Reshaping a minibinder's interface with ArsN2

The starting design was a 65-residue minibinder that sat with its third helix against the arsenic resistance N-acetyltransferase ArsN2 from Haloferacales. Every structure and every effect on binding described here was computed, and none has been tested in an experiment.

The target sequence was: MVAHDSPDTFALTQAAPSELSYGRELLDTCGLPTADVTAEMLYIATVDGVRIGVGGLEQSGSVGLLRSIAIDPAYQGNGYGVALCSEIEQVAMDAGITQLFLLTTTAAHFFQQSGYTQIDREMAPPVIQQTTQFSELCPQQATCLRKQLSAASE

The starting binder was: QPPMSLEKIFKASKELIEAIKKAGNEKLAKEAEKMYREAEKNPSLARAYYLIIARKFQRWLKKNQ

In silico complex, binder last:
Amino acid sequence: MVAHDSPDTFALTQAAPSELSYGRELLDTCGLPTADVTAEMLYIATVDGVRIGVGGLEQSGSVGLLRSIAIDPAYQGNGYGVALCSEIEQVAMDAGITQLFLLTTTAAHFFQQSGYTQIDREMAPPVIQQTTQFSELCPQQATCLRKQLSAASE
Amino acid sequence: QPPMSLEKIFKASKELIEAIKKAGNEKLAKEAEKMYREAEKNPSLARAYYLIIARKFQRWLKKNQ
């Protein structure tokens, strides 16, 4: 049986501790911060068993922070970033998260096409504003984006 | 290994839409048809849309079968 044409080829799994170095190296290659990244928040995306990217999710009750999204340069341009974010949104919904927030300097249009809307950073919940990503990025001109998960997914 | 070719992705997407229709999930079938047409206009999204719909169908099947 050839499984490469199967609809089940994309997978997202929480990073094992041994996979943290892979995630940090990919993030570093893509110019993203690595110092506060832990395996607990990180997910590894694979297509046909090949690791193609990572993404992070931090949860605080019913709100979450989407962070650390990176696609391996060898696999960019294939739409995998869209698929990766959709799968992390499903993880968030399964965990009871109803709102996702993120900061981006360069990818606002990408996320806006995926249902995120720009908000003032000060309108994010305090628990999100207190995250390392928000606190360390406060001096920058990053765009704050928000998506409601529970209203449209059904 | 390289990703599936664009031709194979569109073929797989058509087959997926038909499977969803046969399973009786009209809402997902309509979503899949809409995304298929958008992918025809912007082929760079074809793979992502195929993967998204395939995963939604798999999750629905687990809940309903």

Near the beginning of that helix, binder R47 lay against target N78 and Y80, and binder A48 against target G79 and V82. In the middle, binder Y50 met target P7, L51 rested on target F10, Y80 and A83, and I52 touched target S86. Farther along, binder R55 and R59 both formed salt bridges with target E87, and R59 also hydrogen-bonded to target Q90. Outside the helix, binder P3 leaned on target Y80. Each variant was made from the best design so far, called the working design, and compared with it.

The I52->M variant's predicted affinity for the target increased greatly. Where isoleucine had reached only target S86, methionine lay along V82, A83 and S86 of the target helix, probably helped by its longer, unbranched side chain. The binder also shifted: its S44 gained a hydrogen bond to the backbone of target G77, its R47 gained a salt bridge with target D48, and the packing around target Y80 and V82 was rearranged. This variant became the working design.

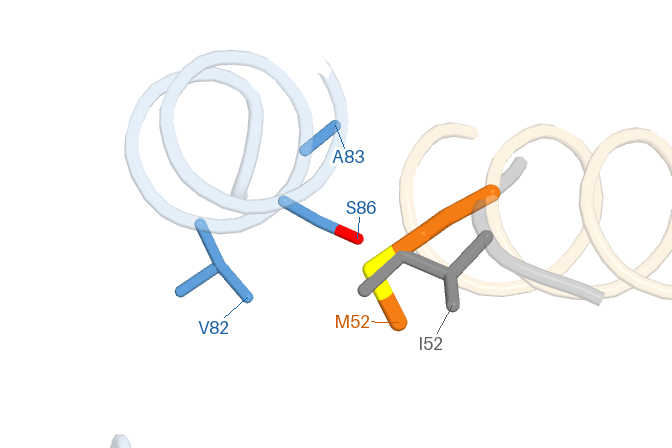
Binder I52->M is shown with the old side chain in gray, the new one in orange, and target V82, A83 and S86 in blue. Each close-up shows one of several predicted models, with close polar atoms joined by dashes; some don't hold up in repeat predictions, and the text doesn't count them.

Set against the working design, the K34->H + R59->N variant was far inferior in predicted binding. Binder K34, in the second helix, had only grazed target Q113, whereas R59 had paired with target E87 and rested against Q90. The variant could not be placed reliably on the target. Losing the salt bridge is a plausible cause, though the two replacements were not separated.

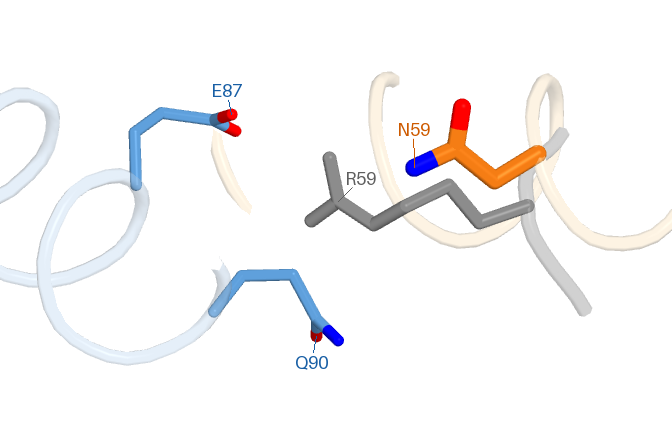
Binder R59->N is shown beside target E87 and Q90.

R59->E yielded a binder expected to grip the target much less firmly than the working design. No dependable bound arrangement emerged. The replacement put a negative charge where arginine had paired with the negative E87 of the target, so an attraction probably became a repulsion.

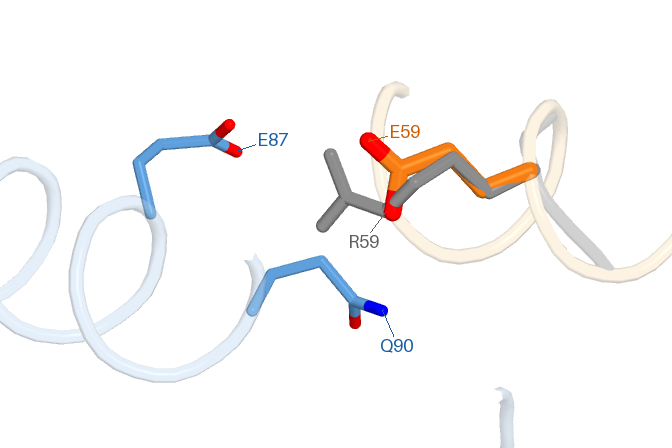
Binder R59->E is overlaid on the earlier design's pose, near target E87 and Q90.

Computationally, the binder carrying Y49->K bound very unfavorably compared with the working design. Binder Y49, on the third helix, had rested against target V82, and with lysine there the binder's placement became uncertain. A flexible, charged side chain is probably a poor substitute for an aromatic ring against a nonpolar valine.

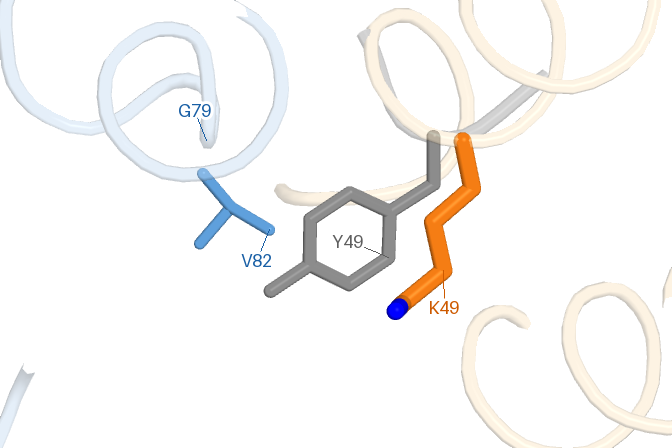
Binder Y49->K is shown beside target G79 and V82.

Given R47->Q, the model expected sharply diminished binding. Binder R47 had formed a salt bridge with target D48 and a hydrogen bond with target Y80, and the variant had no trustworthy docking position. Glutamine can still form hydrogen bonds, but it is shorter and neutral, which suggests that charge or reach mattered here.

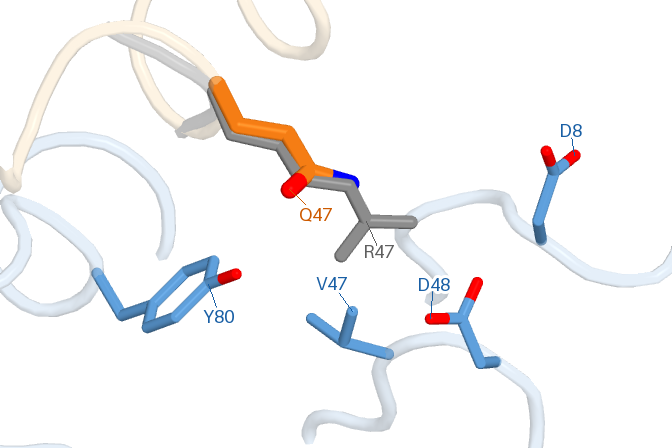
Binder R47->Q is overlaid on the earlier design's pose, among target D8, V47, D48 and Y80.

With A54->P included, the binder was predicted to underperform the working design by a wide margin. Binder A54 had made no consistent contact with the target, so lost contacts do not explain why the variant lacked a clear binding position. Proline cannot donate a backbone hydrogen bond, and it probably distorted the helix that carried the interface.

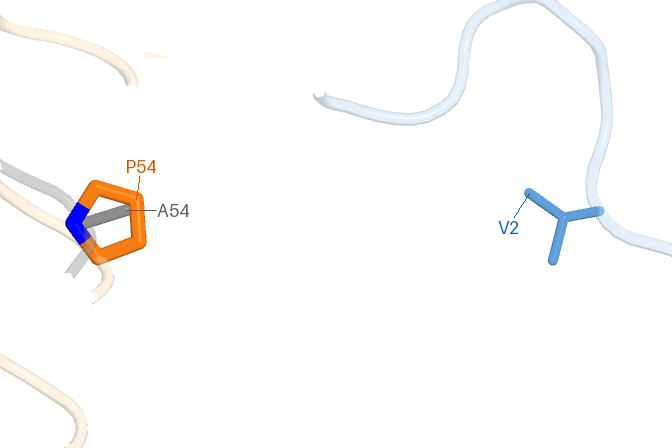
Binder A54->P is shown with target V2.

The R55->N variant's modeled affinity increased. Arginine had hydrogen-bonded to the backbone of target F10, pressed against F10 and E87, and formed a salt bridge with E87. Asparagine kept the backbone bond and the packing against E87, and exchanged the salt bridge for a hydrogen bond. Binder L51 also gained contact with target D8. A compact polar side chain may fit this spot more easily than a long, flexible one. N55 joined M52 in the working design.

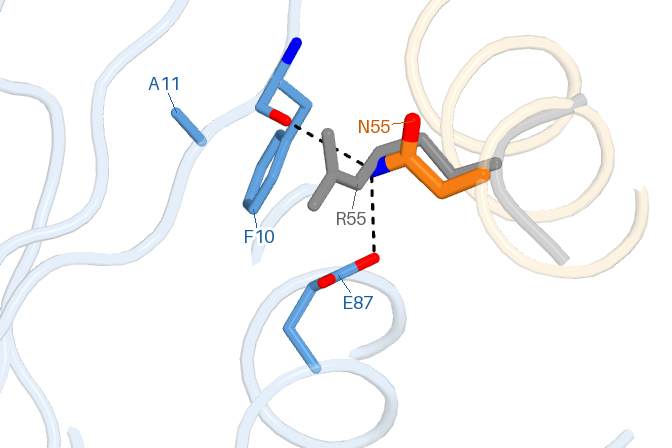
Binder R55->N is shown with target F10, A11 and E87.

When the Q1->N variant was compared with the working design, its computed binding was indistinguishable. Glutamine at the tip of the binder's opening loop had no lasting target contact, and asparagine only brushed target H4, apparently too lightly to matter. The replacement was not kept.

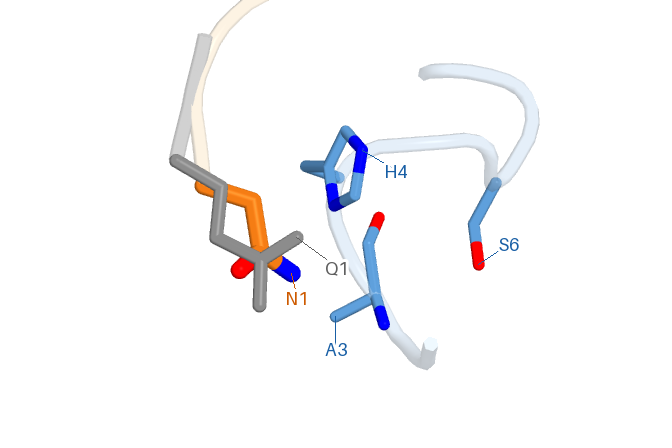
Binder Q1->N is shown with target A3, H4 and S6.

L45->F gave a binder predicted to hold the target about as firmly as the working design. Leucine, early in the third helix, had touched target N78. Phenylalanine spread across G77, N78 and G79 of that target loop, and binder Y49 gained contact with target G79. The broader coverage brought no evident benefit, so leucine stayed.

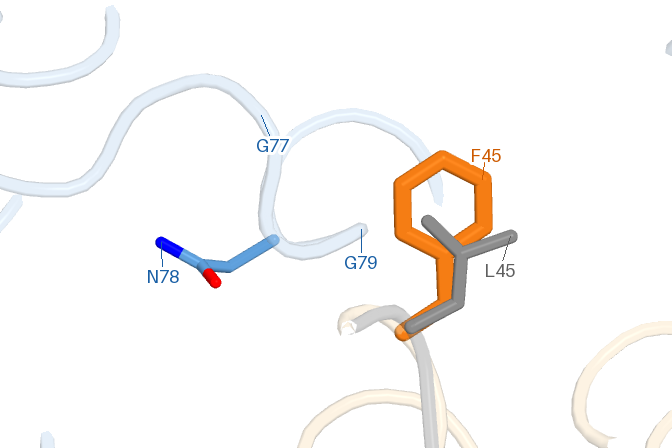
Binder L45->F is shown against target G77, N78 and G79.

In the calculations, the binder carrying Y49->A + L51->Y bound much less favorably than the working design. Binder L51 had touched target D8 and F10, and tyrosine extended this to T9, V47 and Y80. However, alanine gave up the contact with target V82, the binder shifted, and its R47 lost salt bridges with target D8 and D48 while settling against Y80. Those losses probably outweighed the added packing, though either replacement could have been responsible.

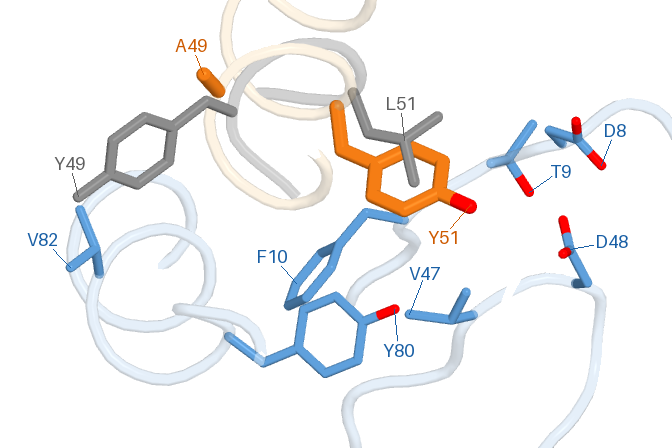
Binder Y49->A + L51->Y is shown with target D8, T9, F10, V47, D48, Y80 and V82.

With P3->R + R47->M, binding was expected to be greatly diminished. Binder position 3, in a loop, only skimmed target D8 before and after. Methionine at position 47 touched target D8 but lacked arginine's salt bridges to D8 and D48 and its hydrogen bond to Y80. Binder L51 picked up target V47. As with glutamine earlier, the loss of positive charge at position 47 is the likely explanation.

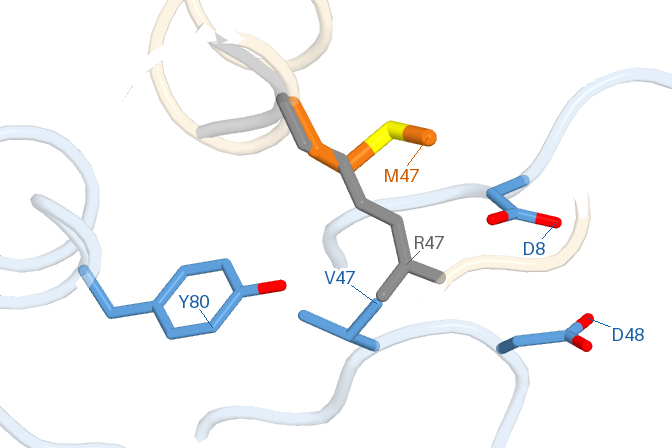
Binder R47->M is shown among target D8, V47, D48 and Y80.

Once K27->L + L51->N was included, the binder was predicted to fall far behind the working design. Binder K27, in the second helix, had no regular target contact, while L51 had nestled against target D8 and F10. The variant gave no reliable complex. A polar asparagine probably suited the nonpolar F10 poorly, although an effect of K27->L cannot be excluded.

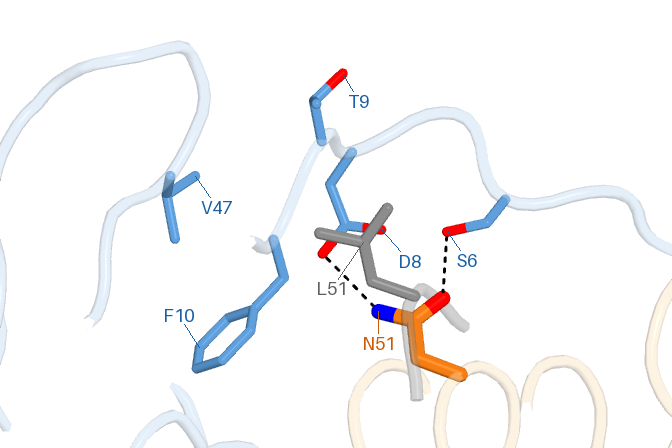
Binder L51->N is shown with target S6, D8, T9, F10 and V47.

The Y49->G variant's computed affinity decreased steeply. Glycine erased the contact that tyrosine had made with target V82, and may also have loosened the helix. Together with the lysine result, this suggested that the ring's packing was important.

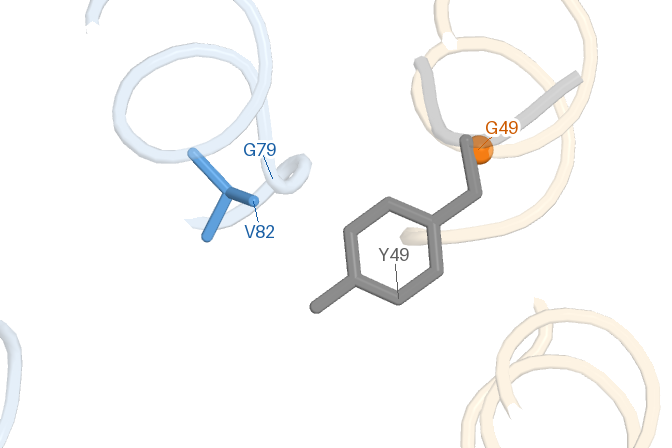
Binder Y49->G is shown beside target G79 and V82.

Set beside the working design, the L45->T + Y50->M variant was superior in modeled binding. Threonine kept leucine's contact with target N78 and added G79, and binder Y49 also reached target G79. Neither tyrosine nor methionine at binder position 50 touched the target consistently. Since L45->F had gained similar contacts without benefit, the contacts alone do not explain the improvement, and neither replacement can take sole credit. Both were carried forward.

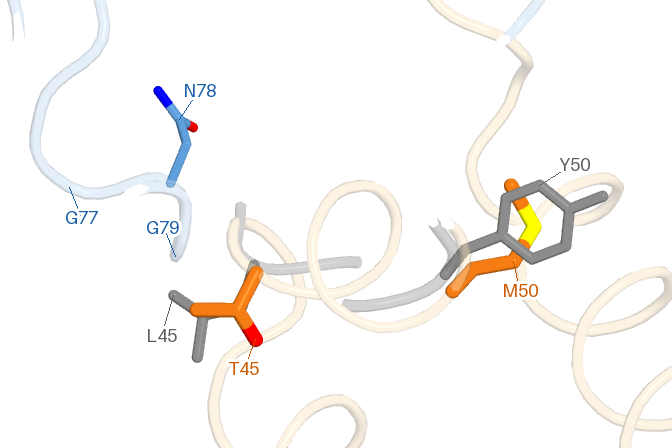
Binder L45->T + Y50->M is shown with target G77, N78 and G79.

K56->S + K63->L produced a binder with a far weaker predicted grip than the working design. Both sites lay in the third helix. Binder K56 had lightly touched target S86, while serine made no stable contact, and neither residue at position 63 did. Elsewhere, binder Y49 lost target G79 and binder M52 lost target S86. The effect may have been indirect, through the seating of the helix, and cannot be assigned to either replacement.

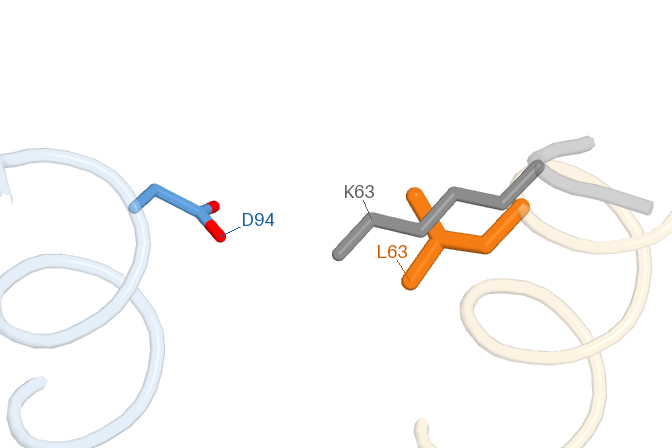
Binder K63->L is shown with target D94.

As modeled, the binder carrying S44->R bound comparably to the working design. At the start of the third helix, serine's hydrogen bond to the backbone of target G77 gave way to one between arginine and target N78. This looked like an even trade, and serine was retained.

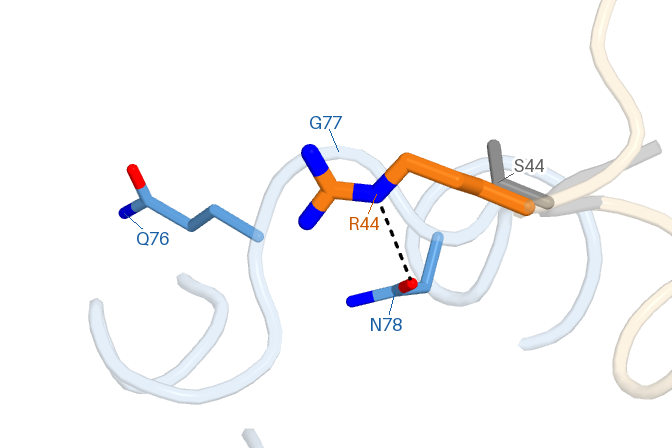
Binder S44->R is shown with target Q76, G77 and N78.

For Y49->S, the model anticipated heavily diminished binding. Tyrosine had covered target G79 and V82, whereas serine made no persistent contact. Serine retains a hydroxyl group but lacks the ring, which again pointed to tyrosine's bulk and reach as the useful features.

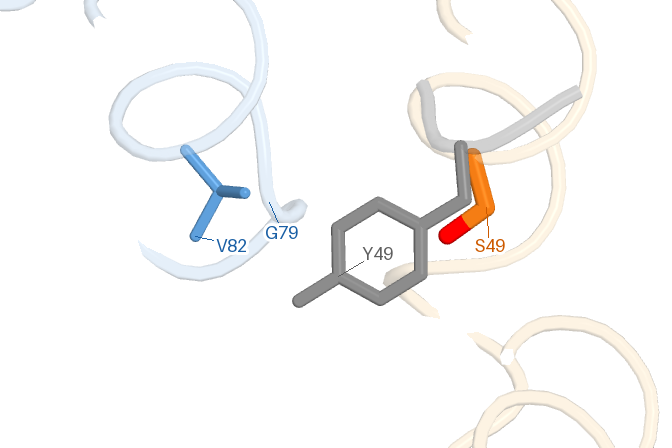
Binder Y49->S is shown beside target G79 and V82.

Carrying R47->L + M52->I, the binder was expected to trail the working design badly. Binder R47 had paired with target D8 and D48, and M52 had lain along target V82, A83 and S86. No convincing bound position was found for the variant. Both replacements probably contributed, since one removed the positive charge and the other reversed an earlier gain.

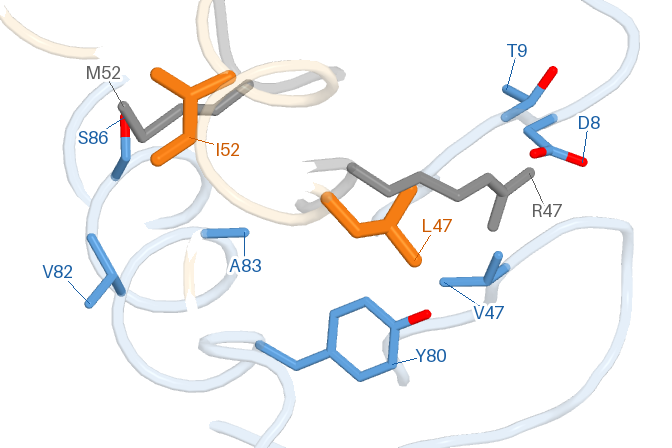
Binder R47->L + M52->I is shown with target D8, T9, V47, Y80, V82, A83 and S86.

The best design overall carried L45->T + Y50->M + I52->M + R55->N. It was predicted to bind far better than the starting design, with a confidently modeled interface.

Its sequence was: QPPMSLEKIFKASKELIEAIKKAGNEKLAKEAEKMYREAEKNPSTARAYMLMIANKFQRWLKKNQ

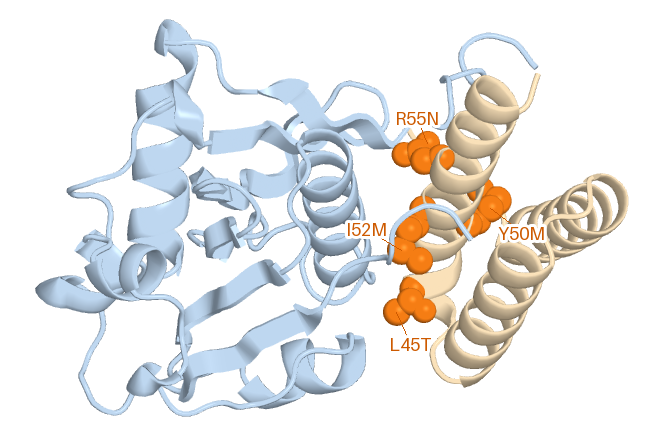
The whole final complex is shown with the target in pale blue, the binder in pale orange, and side chains that differ from the start as orange spheres.

The predictions favored a binder helix with a largely nonpolar middle and a positive charge toward each end. Arginine at binder position 47 paired with target D8 and D48, and arginine at 59 with target E87. Between them, the preferred binder residues were an aromatic tyrosine at 49 over target G79 and V82, leucine at 51 against target D8, T9 and F10, and a flexible methionine at 52 along target V82, A83 and S86. At binder position 55, a compact asparagine bonding to target E87 and the F10 backbone did better than arginine. Binder A48, never varied, sat against target G79 and Y80, while binder positions 44 and 45 tolerated larger side chains beside the target loop.

The predictions argued against neutral residues at binder position 47, an acidic one at 59, small or charged ones at 49, and proline within the helix. Tyrosine or asparagine at 51, asparagine at 59, and removal of the lysines at 56 and 63 also looked best avoided, though those were seen only in paired replacements.